# Side-chain recognition between a minibinder and RutB

The target was peroxyureidoacrylate/ureidoacrylate amidohydrolase RutB from Clostridiaceae: MFKLIPEKTALLIIDVQWDFWKFKLPQVPPPTLLPNLKRLIQFCRSKNMKIVYIKHISHNRKSNFFQEGTEGAEIMEEIRPLPEDHIVIKHTPGAFFNSGLDDYLRKHTIENLVITGMQTDHCCDTTTREAHALGYRNYFITDCTATFDMIGENGERISREEIQRIETAILSNGFATCLTMEALMALF

The starting design was an 85-residue minibinder: GDDDDDDDDDDDFFDGRNRRQLRRLIRVLGRVRRALENGEEVSEDDLIDLQMFKIRFLFADPRSDAAEFLAAAIEEVLEAILANR

The predicted pose of the binder on its target:
């Protein structure tokens, strides 16, 4: 029977920060995201897993979005890091680029990554593909990742539900095992 | 000689890919401006498109002052519109 080893598995929580909710965007994340993340975090803590928060900080000094030192850049209160959790700062979509994340994961002998956060098709996608190239086994959690509606090249609205479905199908083709939070928990 | 025909109106950020995106952004901003001038609501699709541009400009690693300025301008427009909703 295949089982994930908690000591070799880390939870990554990507960009779950106040600015995605604070009325600075026409859309906010779905209401299920934070409750699901809370449940998954509690589970991972019960297994003594490494929990890594990825915090995006924009280099664009003129931006009012993801600015260092602002409330908007802080991790959402509902999933507030504990002192023992690790925080990685990034300035580009992928969480590994010039962030020290790979060094931290190698130091703790991590082989498996549980991918969660925002946005499914952006920072989560980029991080998953980076992790795959670096040799990590990725578990992309379909109900702990989320995105926004987008407008296509020809002006058509593409729903966040359609983006989530297509993106997880793409990533499952060689980059990650895509599954629900419940299915992941059953692998321990 | 001359470098080439692509240097006249573009910097690094406004190459062929970004020129198409810039034209799309200008059209969206024009529709938003007209809606506001006419006392009309800004369409949800235009708001979604502005959000998309905001995120893409801010999460990229731009090396252009023009890209930074455009991202900030989009933010100001979105904040004004959303504050009145």
């Amino acid at each position: 029977m295949f089982k994930l080893i908690p000591e070799k598995t880390a939870l990554l929580i990507i960009d779950v920060q106040w600015d995605f909710w604070k009325f600075k965007l026409p859309q906010v994340p779905p209401p299920t995201l934070l409750p699901n993340l809370k449940r998954l975090i509690q589970f991972c803590r019960s297994k003594n897993m490494k929990i890594v928060y990825i915090k995006h900080i924009s280099h664009n000094r003129k931006s009012n979005f993801f600015q260092e030192g602002t409330e908007g850049a802080e991790i959402m209160e509902e999933i507030r890091p504990l002192p023992e959790d690790h925080i990685v700062i990034k300035h580009t979509p992928g969480a590994f680029f010039n962030s020290g994340l790979d060094d931290y994961l190698r130091k703790h002998t991590i082989e498996n990554l549980v991918i969660t956060g925002m946005q499914t098709d952006h920072c989560c996608d980029t991080t998953t593909r980076e992790a795959h190239a670096l040799g990590y086994r990725n578990y992309f959690i379909t109900d702990c990742t989320a995105t926004f509606d987008m407008i296509g090249e020809n002006g058509e609205r593409i729903s966040r539900e359609e983006i989530q479905r297509i993106e997880t199908a793409i990533l499952s083709n060689g980059f990650a095992t895509c599954l629900t939070m419940e299915a992941l928990m059953a692998l321990f | 000689g001359d470098d080439d025909d692509d240097d006249d109106d573009d910097d690094d950020f406004f190459d062929g890919r970004n020129r198409r995106q810039l034209r799309r952004l200008i059209r969206v901003l024009g529709r938003v401006r007209r809606a506001l001038e006419n006392g009309e609501e800004v369409s949800e699709d235009d708001l979604i498109d502005l959000q998309m541009f905001k995120i893409r400009f801010l999460f990229a690693d731009p090396r252009s002052d023009a890209a930074e300025f455009l991202a900030a301008a989009i933010e100001e427009v979105l904040e004004a519109i959303l504050a009145n909703r």

The site consisted largely of loops. The binder's third helix lay across target Leu25, Pro26, Phe65, Phe148 and Ile151, with target Arg157 at one end and His56 and His122 at the other. Its fourth helix met the target loop from Asn60 to Asn64, and its second reached target Ile151.

Computation, not experiment, supplied every structure and every effect on binding described here. Each round altered the parent sequence, the best design up to that point, and only an improvement replaced it.

## Round 1

The predicted effect of Phe59→Val and Leu82→Val on binding, judged against the parent sequence, was a reduction. On helix 3, Val59 kept target His56 and His122 and gained Pro93, but lost Phe66 and Cys123. On helix 4, Val82 retained only target Leu25, releasing Lys24 and Pro26. Valine was probably too short at one or both positions.

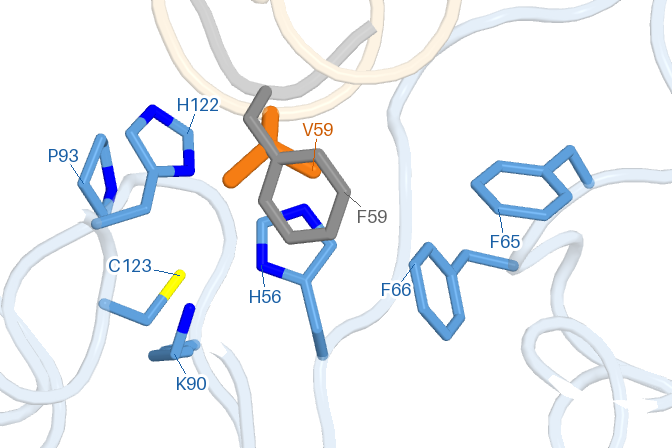
Phe59→Val near target His56, Phe66 and His122, with the old side chain gray, the new one orange and target residues blue. Each close-up shows one of several predicted models, with close polar atoms joined by dashes; the text follows the consensus of the predictions, so the two can differ.

## Round 2

With Lys54→Phe and Glu68→Asn, predicted binding went up, and this variant became the parent sequence. Lys54, on helix 3, had hydrogen-bonded to the backbone of target Lys24. Phe54 gave that up and lay against target Phe23 as well as Phe65, plausibly a better match for aromatic surroundings. On helix 4, Asn68 added a backbone hydrogen bond to target Asn60. Either substitution could have supplied the gain.

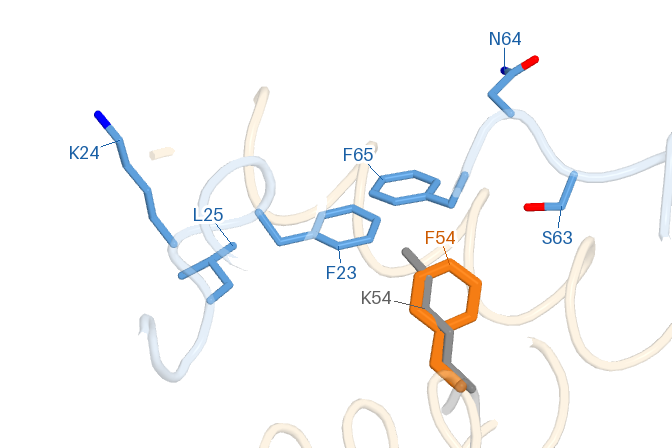
Lys54→Phe beside target Phe23, Lys24 and Phe65.

## Round 3

The Phe59→Asn, Phe69→Tyr variant was predicted to be a worse binder than the parent sequence. Phe59 had nestled among target Phe20, His56, Phe66, His122 and Cys123, whereas small, polar Asn59 reached only His122. Position 69 hardly engaged the target with either ring, making the vacated pocket the likelier cause.

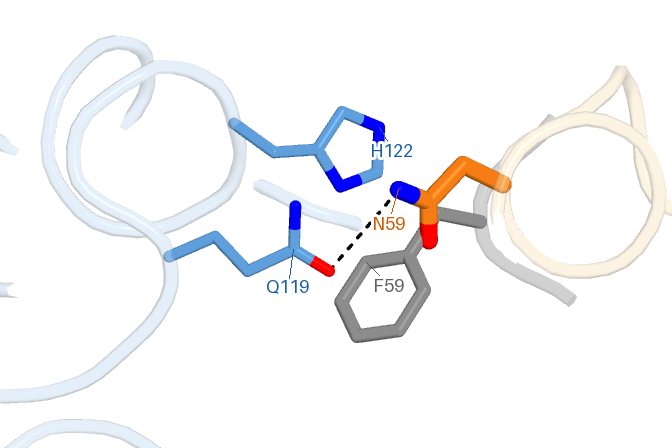
Phe59→Asn near target Gln119 and His122, with the old binder laid onto the new pose.

## Round 4

Once Ile48→His, Ile55→Gln, Ala72→Glu and Glu75→Gln were made, the binder was expected to grip far more loosely. No reliable pose emerged, so only the old contacts could be interpreted. Ile48 had sat among target Pro26, Met150 and Ile151, and Ile55 against target Phe20 and Phe148; polar replacements may have suited these oily surfaces poorly. Ala72 had touched target Lys62, and Glu75 had hydrogen-bonded to target Ser63 and Asn64.

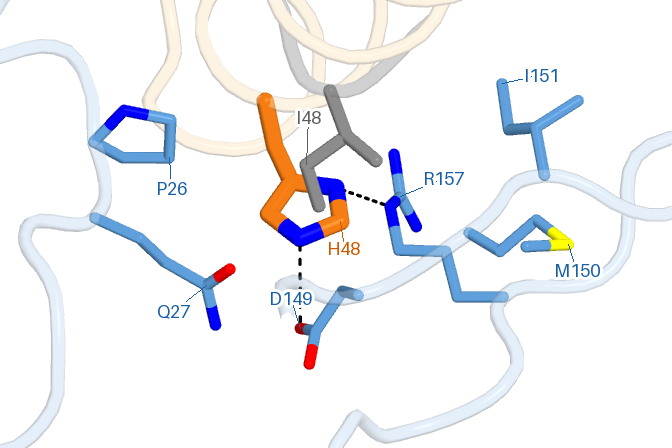
Ile48→His with target Pro26, Met150, Ile151 and Arg157.

## Round 5

The computed effect of Gln51→Asn and Asn68→Asp was roughly neutral. In the middle of helix 3, the shorter Asn51 lost its hydrogen bonds to target Gln27 and only grazed the surface. Asp68 still hydrogen-bonded to target Asn60 and also touched Lys62. Either the Gln27 bonds mattered little or the changes offset each other.

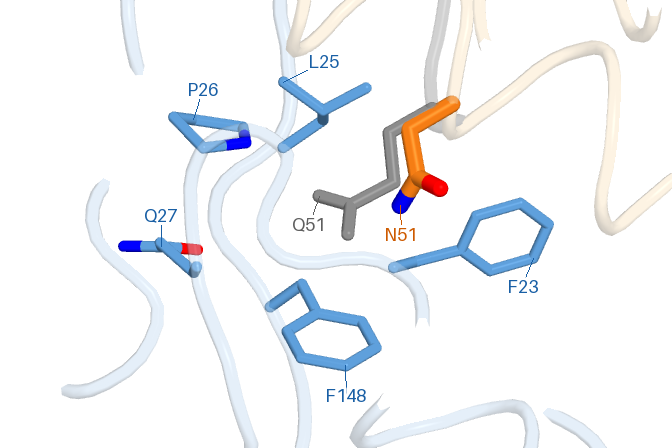
Gln51→Asn near target Leu25, Gln27 and Phe148.

## Round 6

With Ile48→Phe and Phe54→Met, predicted binding fell sharply. Met54 kept the same target partners, Phe23 and Phe65, but Phe48 lost target Met150 and Ile151. Nearby, binder Arg24 lost its hydrogen bond to target Ile151, and binder Glu44 its salt bridge to target Arg157. A bulky ring may have fitted this corner poorly, although methionine could have shared the cost.

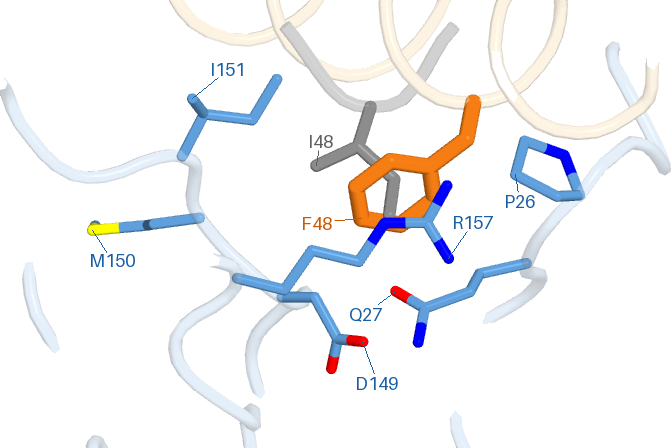
Ile48→Phe among target Pro26, Met150, Ile151 and Arg157.

## Round 7

The Phe54→Val, Glu75→Met variant was a worse binder than the parent sequence in the model. Val54 touched target Phe65 but no longer Phe23. Met75, unable to reproduce glutamate's hydrogen bonds to target Ser63 and Asn64, lay against Lys24 and Leu25 instead. Both the lost ring and the lost polar anchor were plausible causes.

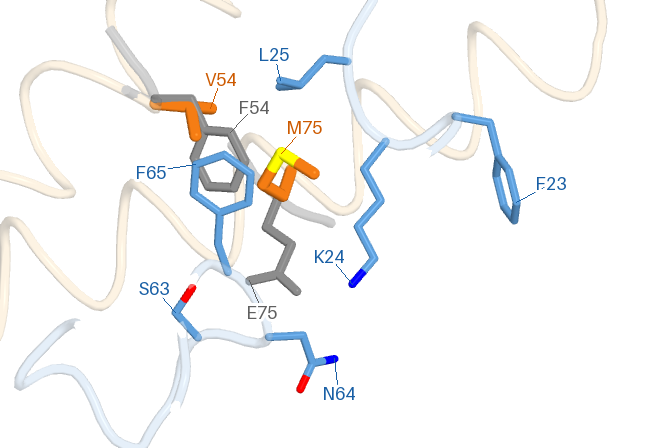
Glu75→Met and Phe54→Val near target Phe23, Ser63, Asn64 and Phe65.

## Round 8

Once Asp45→Ile, Leu47→Phe, Asp49→Lys and Ala72→Ile were made, the modelled grip loosened. Phe47 added contact with target Leu25, and Ile72 with target Asn60 and Ser63. Ile45 and Lys49 still touched target Ile151, but the salt bridge from Asp45 to target Arg157 was gone. Removing negative charge near that arginine may have outweighed the extra packing.

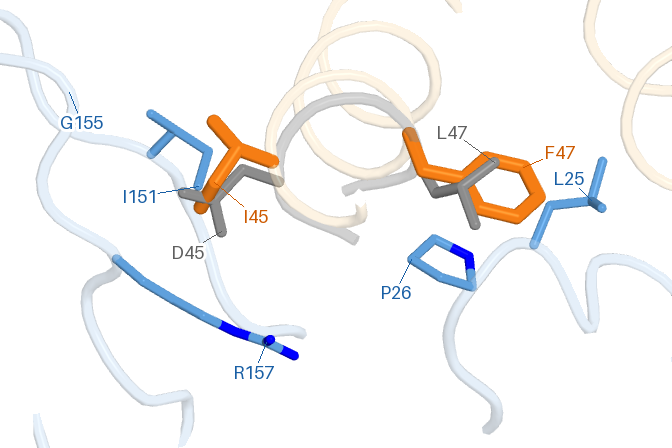
Asp45→Ile and Leu47→Phe near target Leu25, Pro26, Ile151 and Arg157.

## Round 9

The predicted effect of Gln51→Arg, Leu58→Gln, Asn68→Gln and Phe69→Asp was about neutral. Arg51 stayed against target Pro26 and Phe148 without bonding to Gln27. Gln58 traded packing on target Phe65 and Phe66 for hydrogen bonds to Ser58, Asn60 and Ser63. Gln68 behaved like asparagine, and Asp69 formed a salt bridge with target Lys62. The new polar contacts perhaps only repaid what was lost.

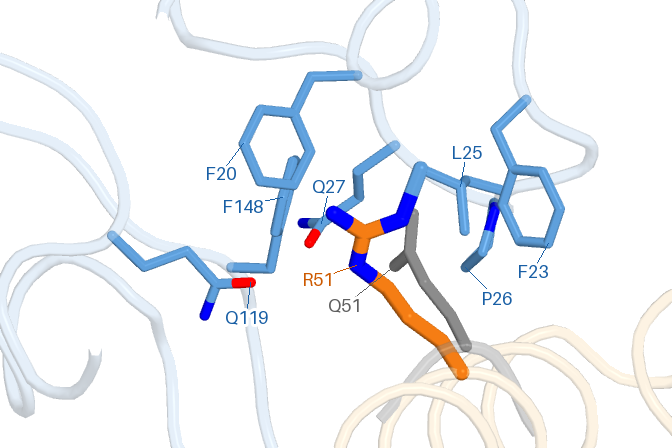
Gln51→Arg near target Pro26, Gln27 and Phe148.

## Round 10

With Phe54→Trp and Arg85→Leu, computed binding stayed about level. Trp54 met the same target rings, Phe23 and Phe65, suggesting room for a larger aromatic but no evident reward. At the binder's C-terminus, Leu85 touched target Leu25, where arginine had made no lasting contact, while binder Leu58 slipped off target Phe65.

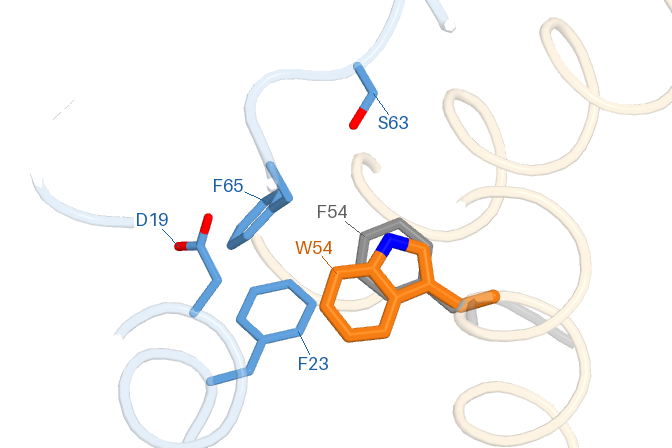
Phe54→Trp beside target Phe23 and Phe65.

## Round 11

The Gln51→Arg, Leu58→Ala variant was predicted to be about as good a binder as the parent sequence. Arg51 hydrogen-bonded to the backbone of target Leu25 and Gln27. Ala58 kept target Phe65 but lost Phe66. Together with round 9, this suggested that position 58 did not require a large hydrophobic side chain.

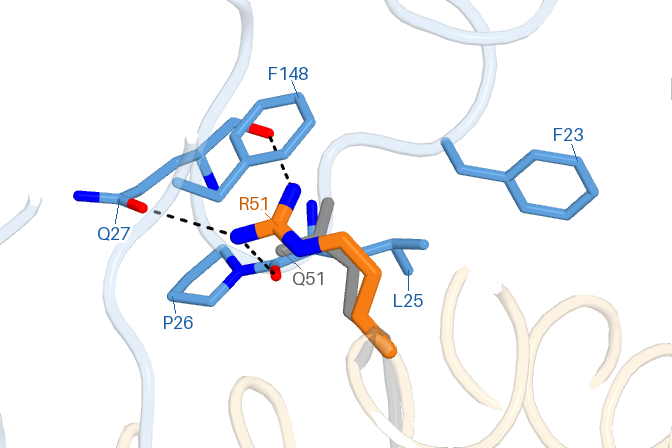
Gln51→Arg near target Leu25, Gln27 and Phe148.

## Round 12

Once Met52→Gln, Ile55→Leu, Phe59→Leu and Leu82→Gln were made, the binder was predicted to grip more tightly, and all four entered the parent sequence. Gln52 kept target Met150 and added a hydrogen bond to the Ile151 backbone, as binder Arg24 lost its own. Leu55 added target Phe65 to Phe20 and Phe148. Leu59 touched less than phenylalanine but held target His56 and Phe66, and Gln82 settled against target Lys24. Leucine may have fitted the aromatic cluster better, but no substitution was tested alone.

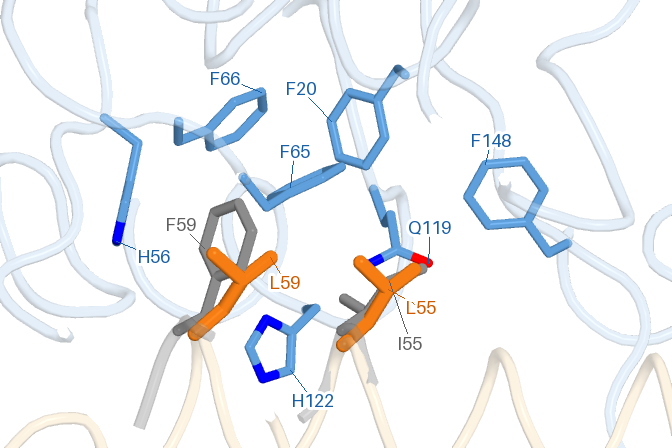
Phe59→Leu and Ile55→Leu among target Phe20, His56, Phe65, Phe66 and Phe148.

## Round 13

The modelled effect of Gln51→Arg and Asp61→Gly, judged against the new parent sequence, was essentially neutral. Arg51 preserved the hydrogen bond to the backbone of target Gln27 and packed against Pro26 and Phe148, apparently an adequate stand-in for glutamine. Position 61, in a binder loop, stayed clear of the target in both forms.

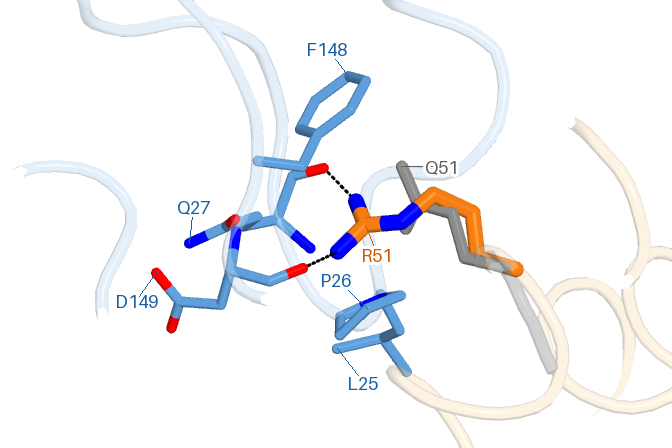
Gln51→Arg near target Pro26, Gln27 and Phe148.

## Round 14

With Arg20→Val and Gln51→Asp, predicted binding dropped steeply. On helix 2, Val20 lost the salt bridge to target Glu153. Asp51 paired with target Lys24 but abandoned Leu25, Pro26 and Gln27. Because similarly sized asparagine had been tolerated, the negative charge at 51, the lost bridge from 20, or both were likelier causes than shortness.

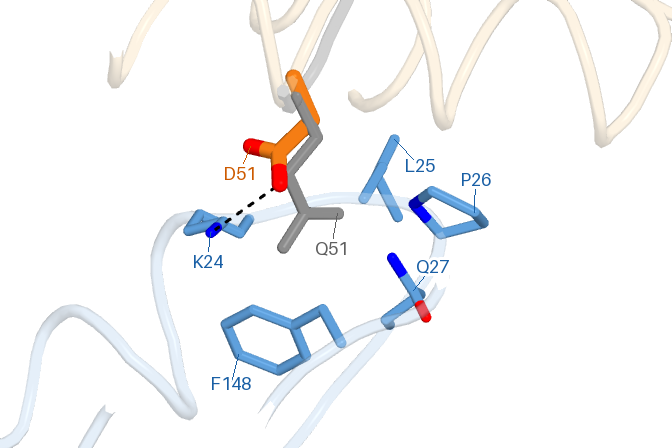
Gln51→Asp near target Lys24, Pro26 and Gln27.

## Round 15

The variant with Gln52→Met, Phe57→Leu, Asn68→Glu and Leu78→Phe was expected to bind about as well as the parent sequence. Met52 lost the hydrogen bond to target Ile151, but binder Arg24 regained one there, possibly compensating. Glu68 lost its backbone bond to target Asn60 while touching Lys62. Phe78 added target Phe23 to Pro26, and position 57 remained outside the interface.

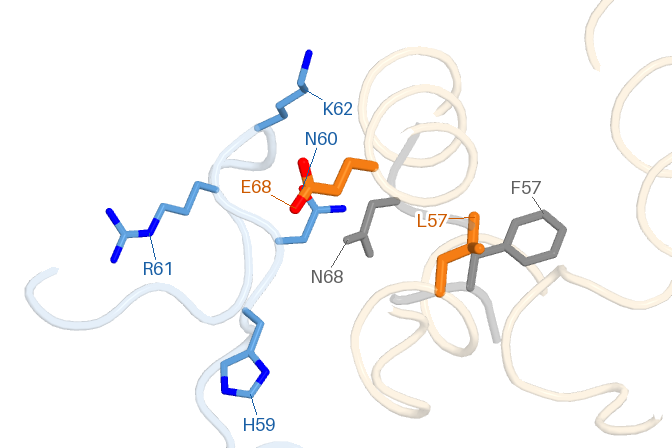
Asn68→Glu and Phe57→Leu, with target Asn60 and Lys62.

## Round 16

Once Leu59→Asn and Pro62→Leu were made, the computed grip became far looser. As in round 3, Asn59 touched only target His122, leaving His56 and Phe66. Leu62 packed against target Thr92, which proline had merely brushed. The repetition implicated asparagine, although removing proline might also have unsettled the binder's loop.

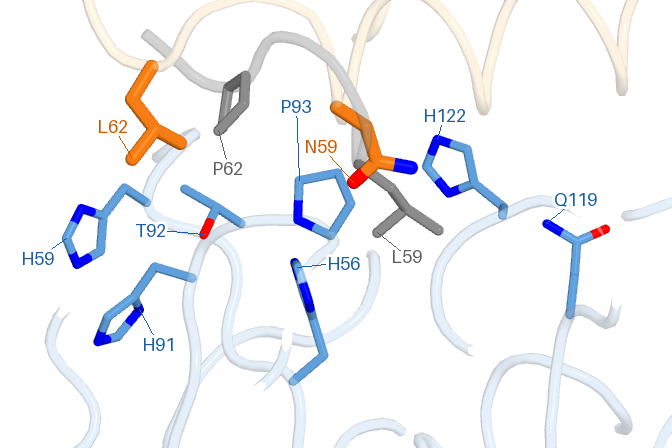
Leu59→Asn and Pro62→Leu near target His56, Thr92 and His122.

## Round 17

The predicted effect of Asp49→Glu and Gln82→Ala was close to neutral. Glu49 preserved both the charge and the contact with target Ile151, and Ala82 still touched target Lys24. The glutamine side chain at 82 therefore seemed dispensable.

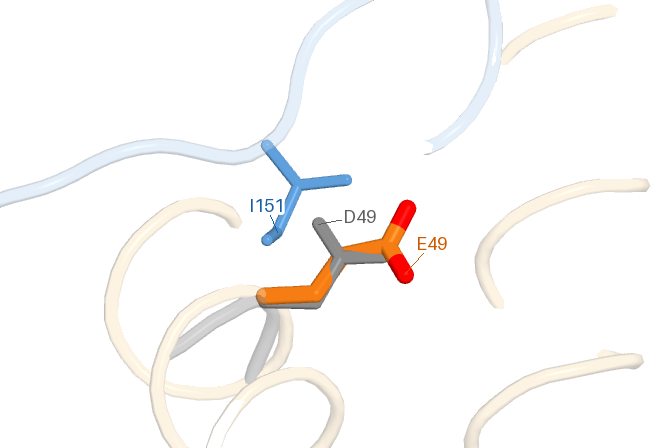
Asp49→Glu beside target Ile151.

## Round 18

With Glu44→Pro and Ile48→Leu, modelled binding went down markedly. Pro44, early in helix 3, lost the salt bridge to target Arg157. Leu48 gained target Gln27 but lost Met150, and binder Phe54 and Leu55 each shed contact further along. Lost charge pairing, an altered helix or leucine's different branching could each have contributed.

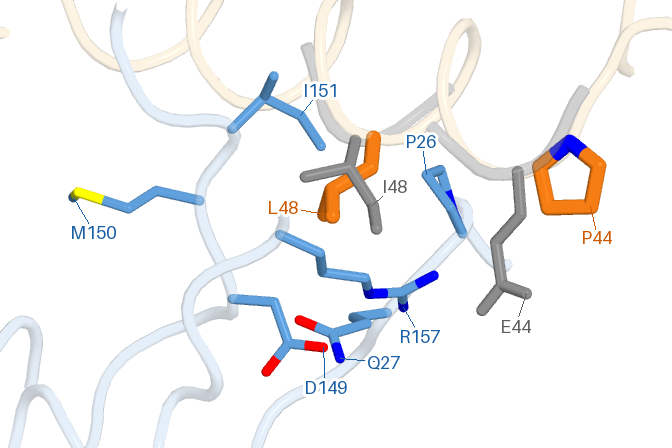
Ile48→Leu and Glu44→Pro near target Gln27, Met150 and Arg157.

## The resulting design

The best design came from round 12 and carried Met52→Gln, Lys54→Phe, Ile55→Leu, Phe59→Leu, Glu68→Asn and Leu82→Gln. It had a confidently modelled interface and was predicted to bind far better than the starting design.

Its sequence was: GDDDDDDDDDDDFFDGRNRRQLRRLIRVLGRVRRALENGEEVSEDDLIDLQQFFLRFLLADPRSDAANFLAAAIEEVLEAIQANR

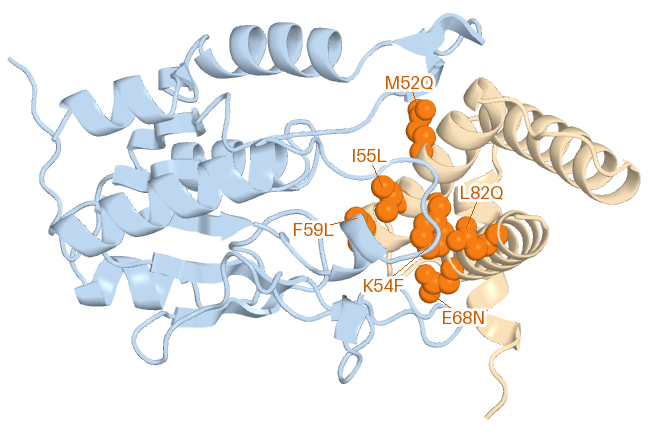
The whole final complex, with the target pale blue, the binder pale orange and side chains that differ from the start as orange spheres.

## What the predictions favored

The predictions favored a hydrophobic face on binder helix 3: isoleucine at 48 against target Met150 and Ile151, an aromatic at 54 against target Phe23 and Phe65, and leucines at 55 and 59 against target Phe20, Phe148, His56 and Phe66. Around it, they favored keeping binder Glu44 and Asp45 opposite target Arg157, binder Arg20 opposite target Glu153, and binder Glu75 bonded to target Ser63 and Asn64. Binder positions 51, 52, 58, 68 and 82 accepted several side chains.

Because substitutions always came in groups, the warnings remained inferences. The predictions disfavored replacing binder Ile48, even with leucine, placing asparagine or valine at 59, shrinking 54 to valine or putting aspartate at 51. They also disfavored removing the charged and hydrogen-bonding side chains that flanked the hydrophobic face, even where new packing appeared in exchange.